Client: How does a nanobody grip a patch of helices and loops that mixes charged side chains, small hydrophobic ones and exposed backbone? The target is a bacterial methyltransferase type 11 domain-containing protein.

Target sequence: MTTPNQHWNKIFSSKTDPDLGWYEGDASQTLKFLDLIPLGEAVTIFLPGAGTSVLVDELLARGHKLILNDISDEALNKLKSRIGMNDRIIWLHHDISKPLSDDLPQADIWIDRAVLHFLLEETAIQGYFANLHSAIHKGGYALLAEFSTSGAPKCAGLELHLYSVEEMAERMGVEFKLVTHENFTFINPFGDPRPYIYALFRKYDG

Starting nanobody: DVQLQESGGGLVQAGGSLRLSCAASGSLLSFLYVGWWRQAPGKEREFVARILAGSKIKLADSVKGRFTISIDSAENTLALQMNRLKPEDTAVYYCFAQGSKQYWGQGTQVTVSS

In silico complex, binder last:
């Protein structure tokens, strides 16, 4: 049985970034949501399943500190090669469905694009949300961008859990409030439409 | 569908104690979030205490040091021990559980007399 790490390592080692079905040439859709957040100068941003995302470059250019997570050490190594040494980055090779270390700093913003929807087992989904809950400061934000309920049932050879904003809100729970959401059809590098749901949540004083 | 049933409410003098219990038809340990919320007359429902992922406890500032939350896994009940009760603790107390869905109990009245 192929482990999740082995699966993703095979993909990242065998394909260039523009050949990945989720590849965005720029991060404008995600940055549109980030720009809605009233930020101070620099904040800490947690990117679960960061892959080789170009969003990282923009966030670093804006002066932010990053926690870059992926289950694929190959993805993290490619990203390290592109970015170089940077003391504002914590590199986290970890299954995001499993408990995070208590030693990690809390983040102001959690940004997930196309990671949560790969978790199928209820225990894995709850592990992901437990980590999101504990990783985010009171008053912080979470952006979730996953295939919507009208999306394709598979990606990268894996079954997906498709999301509605209603299910995202229910799973995010009563400590978070939905700020805004948008259905967005991403056109992948192969020209295929991929319907996403983008939802921004804020963690409030409960 | 999960059913939640609270018990243990009642009338108590200020300074006294009550223990609330919530029985669930499904395993409480299977939920990401289990907890207690309360609603006083004319006010919005407010957070009291919760257990996240079976172990991470959070209490509202107004009840820290006075209330304790726990799960009895053998009895499959969620408990709220309320000590040094104040008149401002008067409310309907609701059991709450969340996983893929959110479930609320019907509530139990707690009245703290001065």
């Amino acid at each position: 049985m192929t482990t999740p790490n082995q699966h993703w390592n095979k993909i990242f080692s065998s394909k260039t970034d523009p050949d990945l079905g989720w590849y965005e040439g720029d991060a404008s859709q995600t940055l549109k949501f980030l720009d809605l957040i009233p930020l101070g100068e620099a904040v800490t941003i947690f990117l679960p399943g960061a892959g080789t995302s170009v969003l990282v470059d923009e966030l670093l250019a804006r002066g932010h500190k990053l926690i870059l997570n992926d289950i694929s050490d190959e993805a993290l190594n490619k990203l390290k090669s592109r970015i170089g040494m940077n003391d504002r980055i914590i590199w986290l090779h970890h299954d995001i469905s499993k408990p995070l270390s208590d030693d990690l700093p809390q983040a102001d913003i959690w940004i997930d694009r196309a990671v949560l929807h790969f978790l199928l087992e209820e225990t894995a989904i709850q592990g992901y949300f437990a980590n999101l809950h504990s990783a985010i400061h009171k008053g912080g934000y979470a952006l979730l961008a996953e295939f919507s309920t009208s999306g394709a049932p598979k990606c990268a050879g894996l079954e997906l859990h498709l999301y509605s904003v209603e299910e995202m809100a229910e799973r995010m729970g009563v400590e978070f409030k939905l700020v805004t959401h948008e259905n967005f059809t991403f056109i992948n590098p192969f020209g295929d439409p991929r319907p996403y749901i983008y939802a921004l949540f804020r963690k409030y004083d409960g | 569908d999960v059913q939640l049933q609270e018990s243990g409410g009642g009338l108590v003098q200020a300074g006294g104690s009550l223990r609330l219990s919530c029985a669930a038809s499904g395993s409480l340990l299977s939920f990401l979030y289990v907890g207690w919320w309360r609603q006083a007359p004319g006010k919005e429902r407010e957070f009291v205490a919760r257990i996240l992922a079976g172990s991470k406890i959070k209490l509202a500032d107004s009840v820290k040091g006075r209330f304790t939350i726990s799960i009895d896994s053998a009895e499959n009940t969620l408990a709220l021990q309320m000590n040094r009760l104040k008149p401002e603790d008067t409310a309907v107390y609701y059991c709450f559980a969340q996983g893929s869905k959110q479930y609320w109990g019907q509530g139990t009245q707690v009245t703290v007399s001065s």

Consultant: It has to replace the water around polar groups while fitting the nonpolar surface. All structures and outcomes here are computed by prediction, not measured. Numbering is sequential along each chain, and every change is in the binder.

Client: Q98 in CDR3 hydrogen-bonds to the backbone of target E170 and R171. Does Q98A favour binding?

Consultant: It strongly disfavours predicted binding, and no reliable complex emerges. Alanine cannot make those side-chain bonds, which probably anchor the loop.

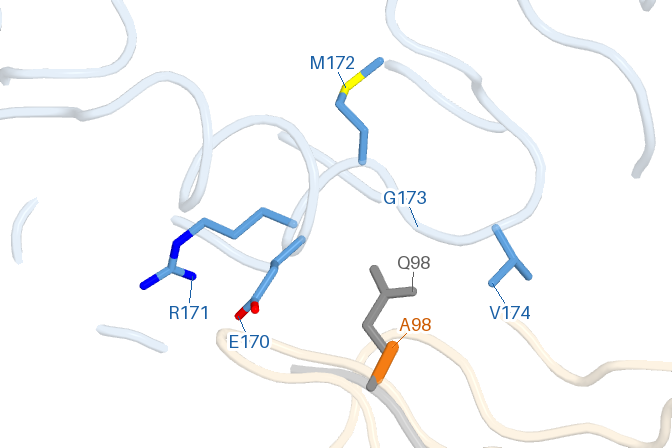
Q98A near target E170 and R171, with the old side chain gray, the new one orange and target residues blue. Only one of the repeated predictions is pictured each time, with dashes for its possible hydrogen bonds; a bond that most other predictions lack is treated as absent in the text.

Client: R50 in CDR2 forms a salt bridge with target E175. How would you characterise R50K?

Consultant: Predicted binding improves, making this the running best. Lysine keeps the bridge and hydrogen-bonds to target H133, despite nearing the like-charged K203. Binder Y33 also gains a bond to E175. These additions may outweigh bonds lost to target Q126 and S134.

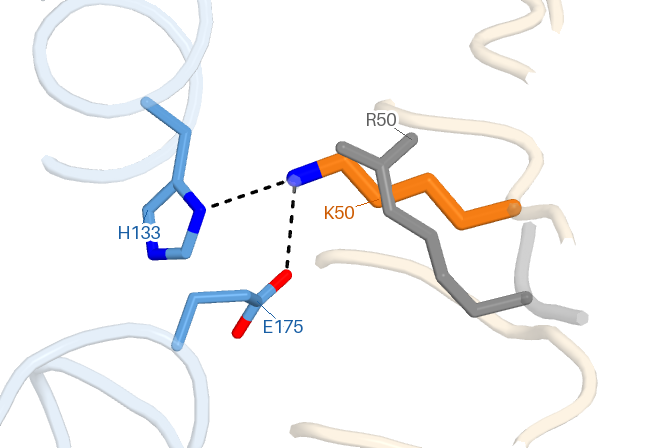
R50K with target H133 and E175.

Client: A53 in CDR2 only grazes target A130. True or false: A53F raises affinity.

Consultant: False; predicted affinity falls. The ring lies against target P99, G127 and A130, but binder L52 loses contact with S134. Fitting the ring may disturb its neighbours.

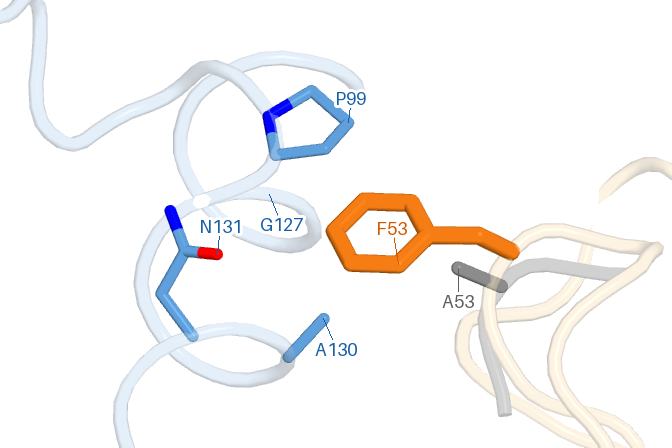
A53F with target P99, G127 and A130.

Client: K56 in CDR2 pairs with target D102, and K101 in CDR3 rests against target E170. Does K56S with K101S beat the running best?

Consultant: No, it is predicted to be far poorer, with no dependable pose. Removing two positive charges beside acidic residues is a plausible cause, but their shares cannot be separated.

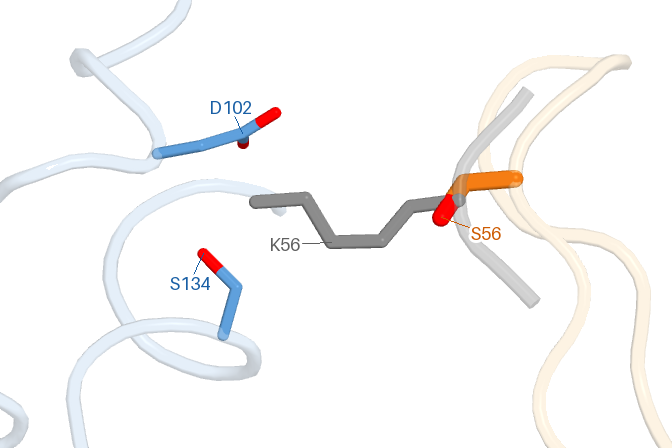
K56S with target D102 and S134.

Client: In the running best, Q98 bonds to the backbone of target E170. Does Q98A help or hinder here?

Consultant: It hinders predicted binding. The complex still forms, but alanine makes no lasting contact, and binder K50 loses its bond to H133. Again, the glutamine amide seems to matter.

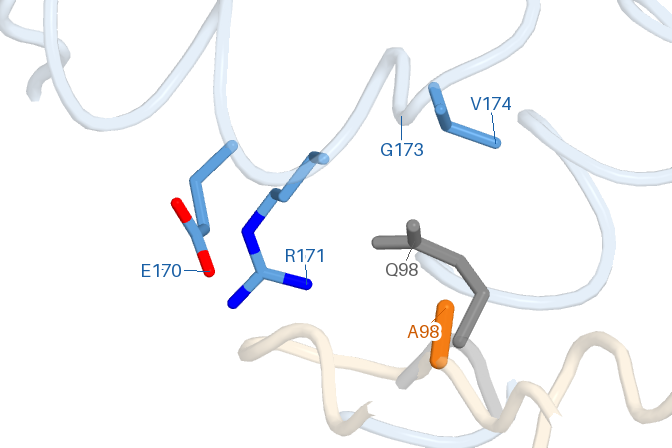
Q98A with target E170 and R171.

Client: L32 in CDR1 sits against target F129 and A130. What is the outcome of L32D?

Consultant: Severely impaired binding is predicted, without a convincing pose. A carboxylate probably pays heavily for shedding water against that nonpolar surface.

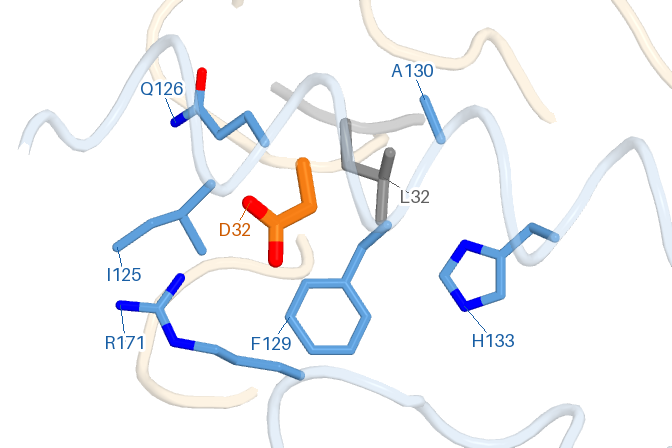
L32D with target Q126, F129 and A130.

Client: K101 leans on target E170. True or false: K101R boosts affinity.

Consultant: False; predicted affinity stays about level, so lysine remains. Arginine makes the same contact, suggesting that either long, positive side chain serves.

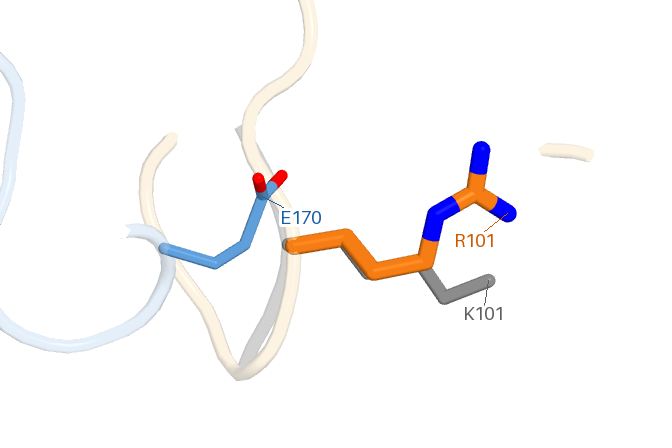
K101R with target E170.

Client: A53 skims target A130, and F96 in CDR3 contacts target V174. Is A53F with F96Y a better binder?

Consultant: Yes, by prediction, and it becomes the running best. F53 covers target P99, G127 and A130, while Y96 keeps the V174 contact and hydrogen-bonds to its backbone. Since A53F alone does worse, the gain points to tyrosine's added hydroxyl.

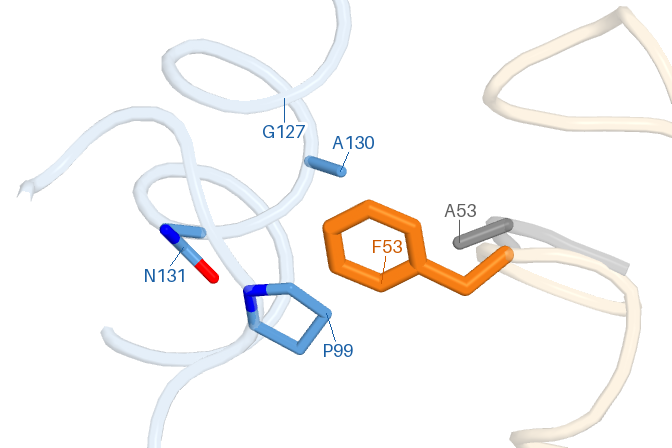
A53F with target P99, G127 and A130.

Client: K50 bridges to target E175, and F53 covers target P99, G127 and A130. Does K50R with F53S favour binding?

Consultant: It favours predicted binding, and both changes carry forward. Yet R50 only brushes E175, and S53 hardly reaches A130. Binder Q98 gains a bond to the backbone of target M172, but the contacts do not clearly explain the improvement or credit either change.

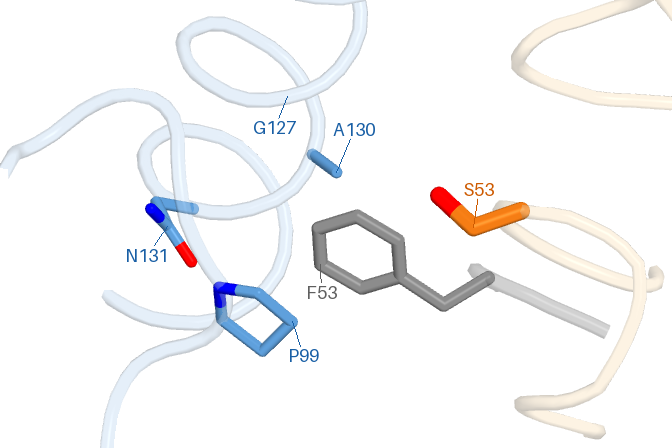
F53S with target P99, G127 and A130.

Client: Q102 in CDR3 touches target G173, and its backbone bonds to target E170. How does Q102Y fare?

Consultant: Predicted binding is greatly impaired, with no trustworthy pose. Tyrosine retains the backbone groups, so its rigid ring may simply not fit this close to the target's main chain.

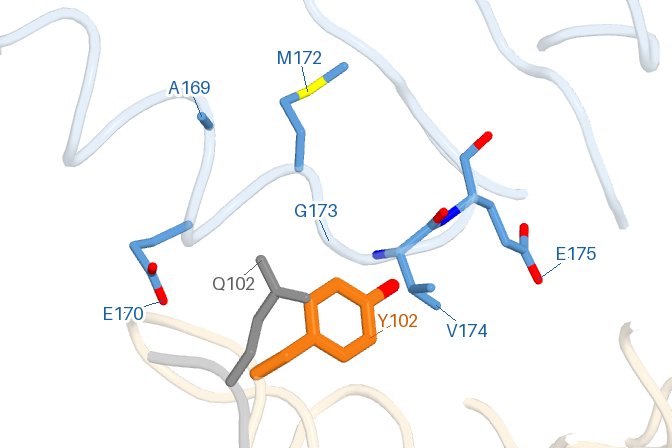
Q102Y, laid onto the earlier design's pose, with target E170 and G173.

Client: L32 contacts target Q126, F129 and A130, while G99 in CDR3 grazes target Q126, E170 and R171. True or false: L32V with G99D increases affinity.

Consultant: False; predicted affinity drops sharply, and the placement is uncertain. Valine has less reach, and aspartate adds bulk and negative charge near E170. Either could be responsible.

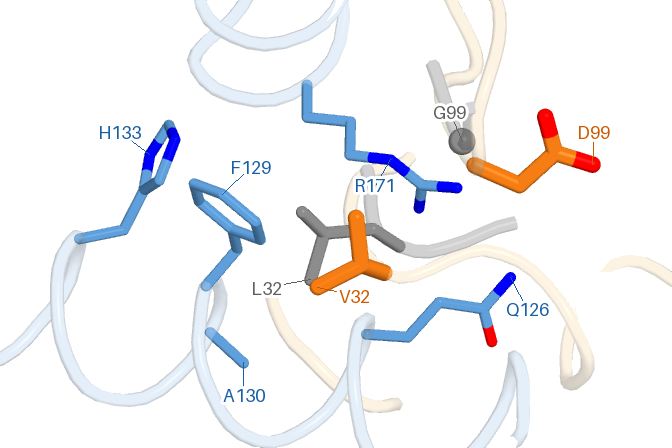
L32V and G99D with target Q126, F129 and R171.

Client: Y33 in CDR1 touches target H133 and bonds to E175, while Y96 holds target V174. Does Y33R with Y96R improve on the running best?

Consultant: No, the prediction is much poorer and gives no settled complex. Nearby acid notwithstanding, flexible cations may be poor substitutes for flat rings, though neither change is isolated.

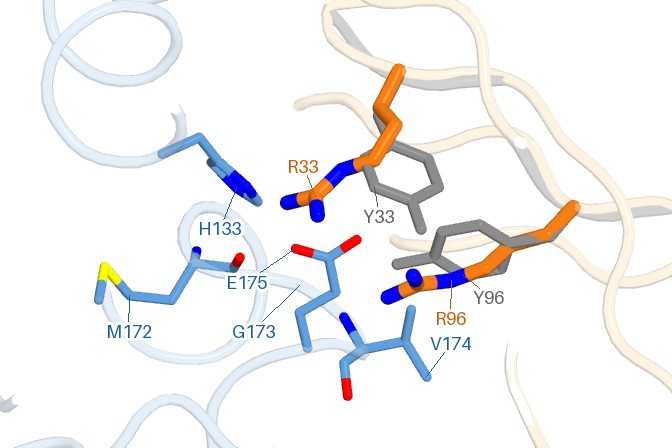
Y33R and Y96R, laid onto the earlier design's pose, with target H133, V174 and E175.

Client: R50 brushes target E175, and L52 in CDR2 lies against target A130 and H133. Does R50I with L52Y favour binding?

Consultant: It heavily disfavours predicted binding, leaving no credible pose. The lost charge, crowding by tyrosine against the helix, or both could be to blame.

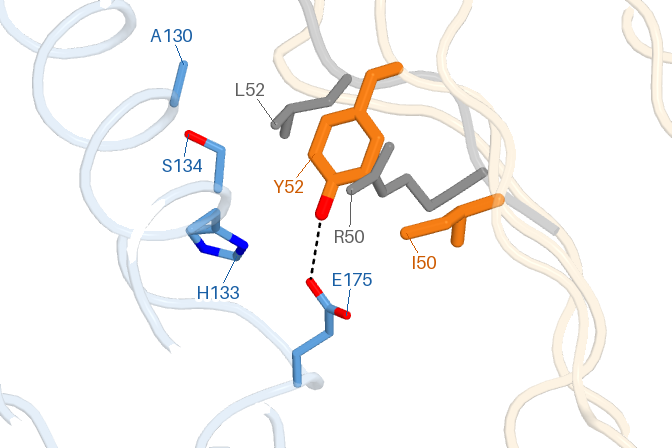
R50I and L52Y with target A130, H133 and E175.

Client: Y96 touches target V174 and bonds to its backbone. How would you characterise Y96L?

Consultant: Predicted binding is impaired. Leucine scarcely reaches V174 and cannot make that bond, and a restored salt bridge from binder R50 to E175 does not compensate. Both ring and hydroxyl appear useful.

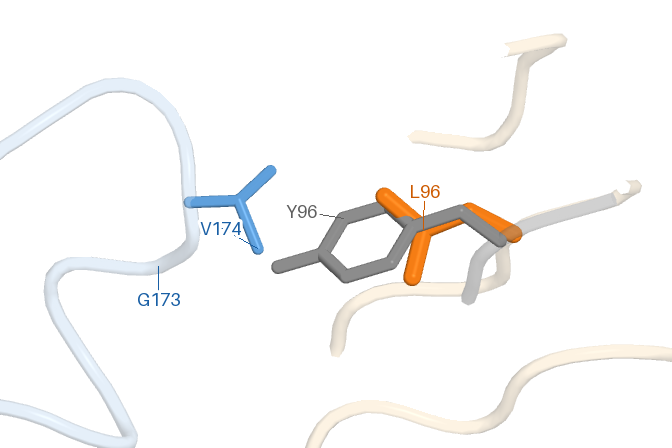
Y96L with target G173 and V174.

Client: R50 has only light contact with target E175. True or false: R50G raises affinity.

Consultant: False; predicted affinity falls steeply, with no reliable pose. That light contact does not account for the loss. Arginine may supply longer-range attraction or support neighbouring side chains, and glycine may loosen the fold.

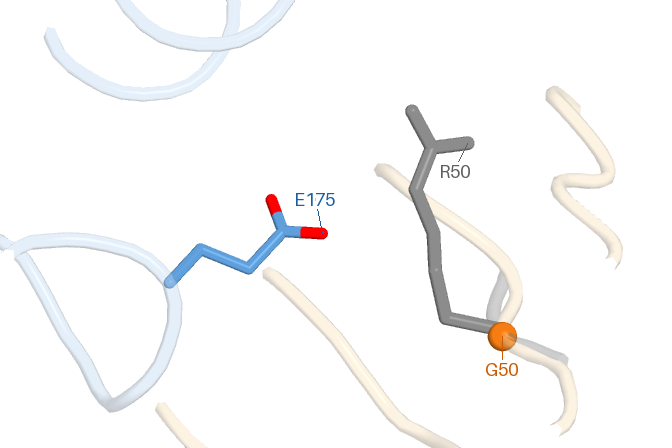
R50G with target E175.

Client: S53 just reaches target A130. Is S53F a better binder than the running best?

Consultant: Yes, it is predicted to be better, and it is kept. The ring spans target K98, P99, G127, A130 and N131, and binder L32 regains a backbone bond to Q126. Phenylalanine hurts alongside K50 and F96 but helps alongside R50 and Y96, so its value seems to depend on its surroundings.

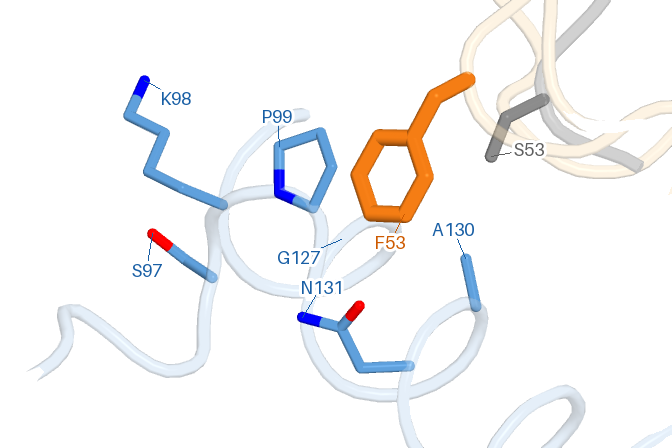
S53F with target K98, P99, G127, A130 and N131.

Client: Which design is best overall?

Consultant: That one, which differs from the start only by A53F and F96Y. It has a confidently modelled interface and far better predicted binding than the start.

Final nanobody: DVQLQESGGGLVQAGGSLRLSCAASGSLLSFLYVGWWRQAPGKEREFVARILFGSKIKLADSVKGRFTISIDSAENTLALQMNRLKPEDTAVYYCYAQGSKQYWGQGTQVTVSS

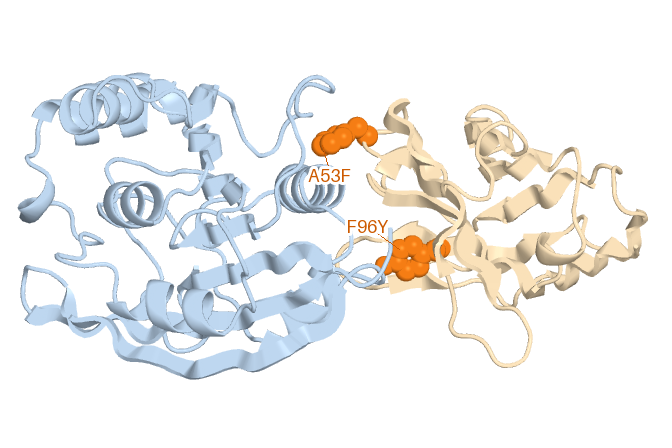
The final complex, with the target pale blue, the binder pale orange and side chains differing from the start as orange spheres.

Client: So what does this target want from a binder?

Consultant: The predictions favour hydrogen bonds to its exposed backbone, from binder Q98 to E170 and R171 and from binder Y96 to V174. Binder Y33, W37, F47 and W104 add aromatic cover from target V174 and E175 across to G206.

Along the helix bearing target A130, they favour leucine at binder position 32 and, given R50 and Y96, phenylalanine at 53. Position 50 suits a long, positive side chain near target E175: lysine wins in the starting design, but arginine wins alongside F53 and Y96. Binder K56 pairs with target D102, and position 101 accepts lysine or arginine.

They argue against alanine at binder position 98, aspartate at 32, glycine at 50, leucine at 96 and tyrosine at 102. They also disfavour removing both lysines at 56 and 101, or trading both tyrosines at 33 and 96 for arginine.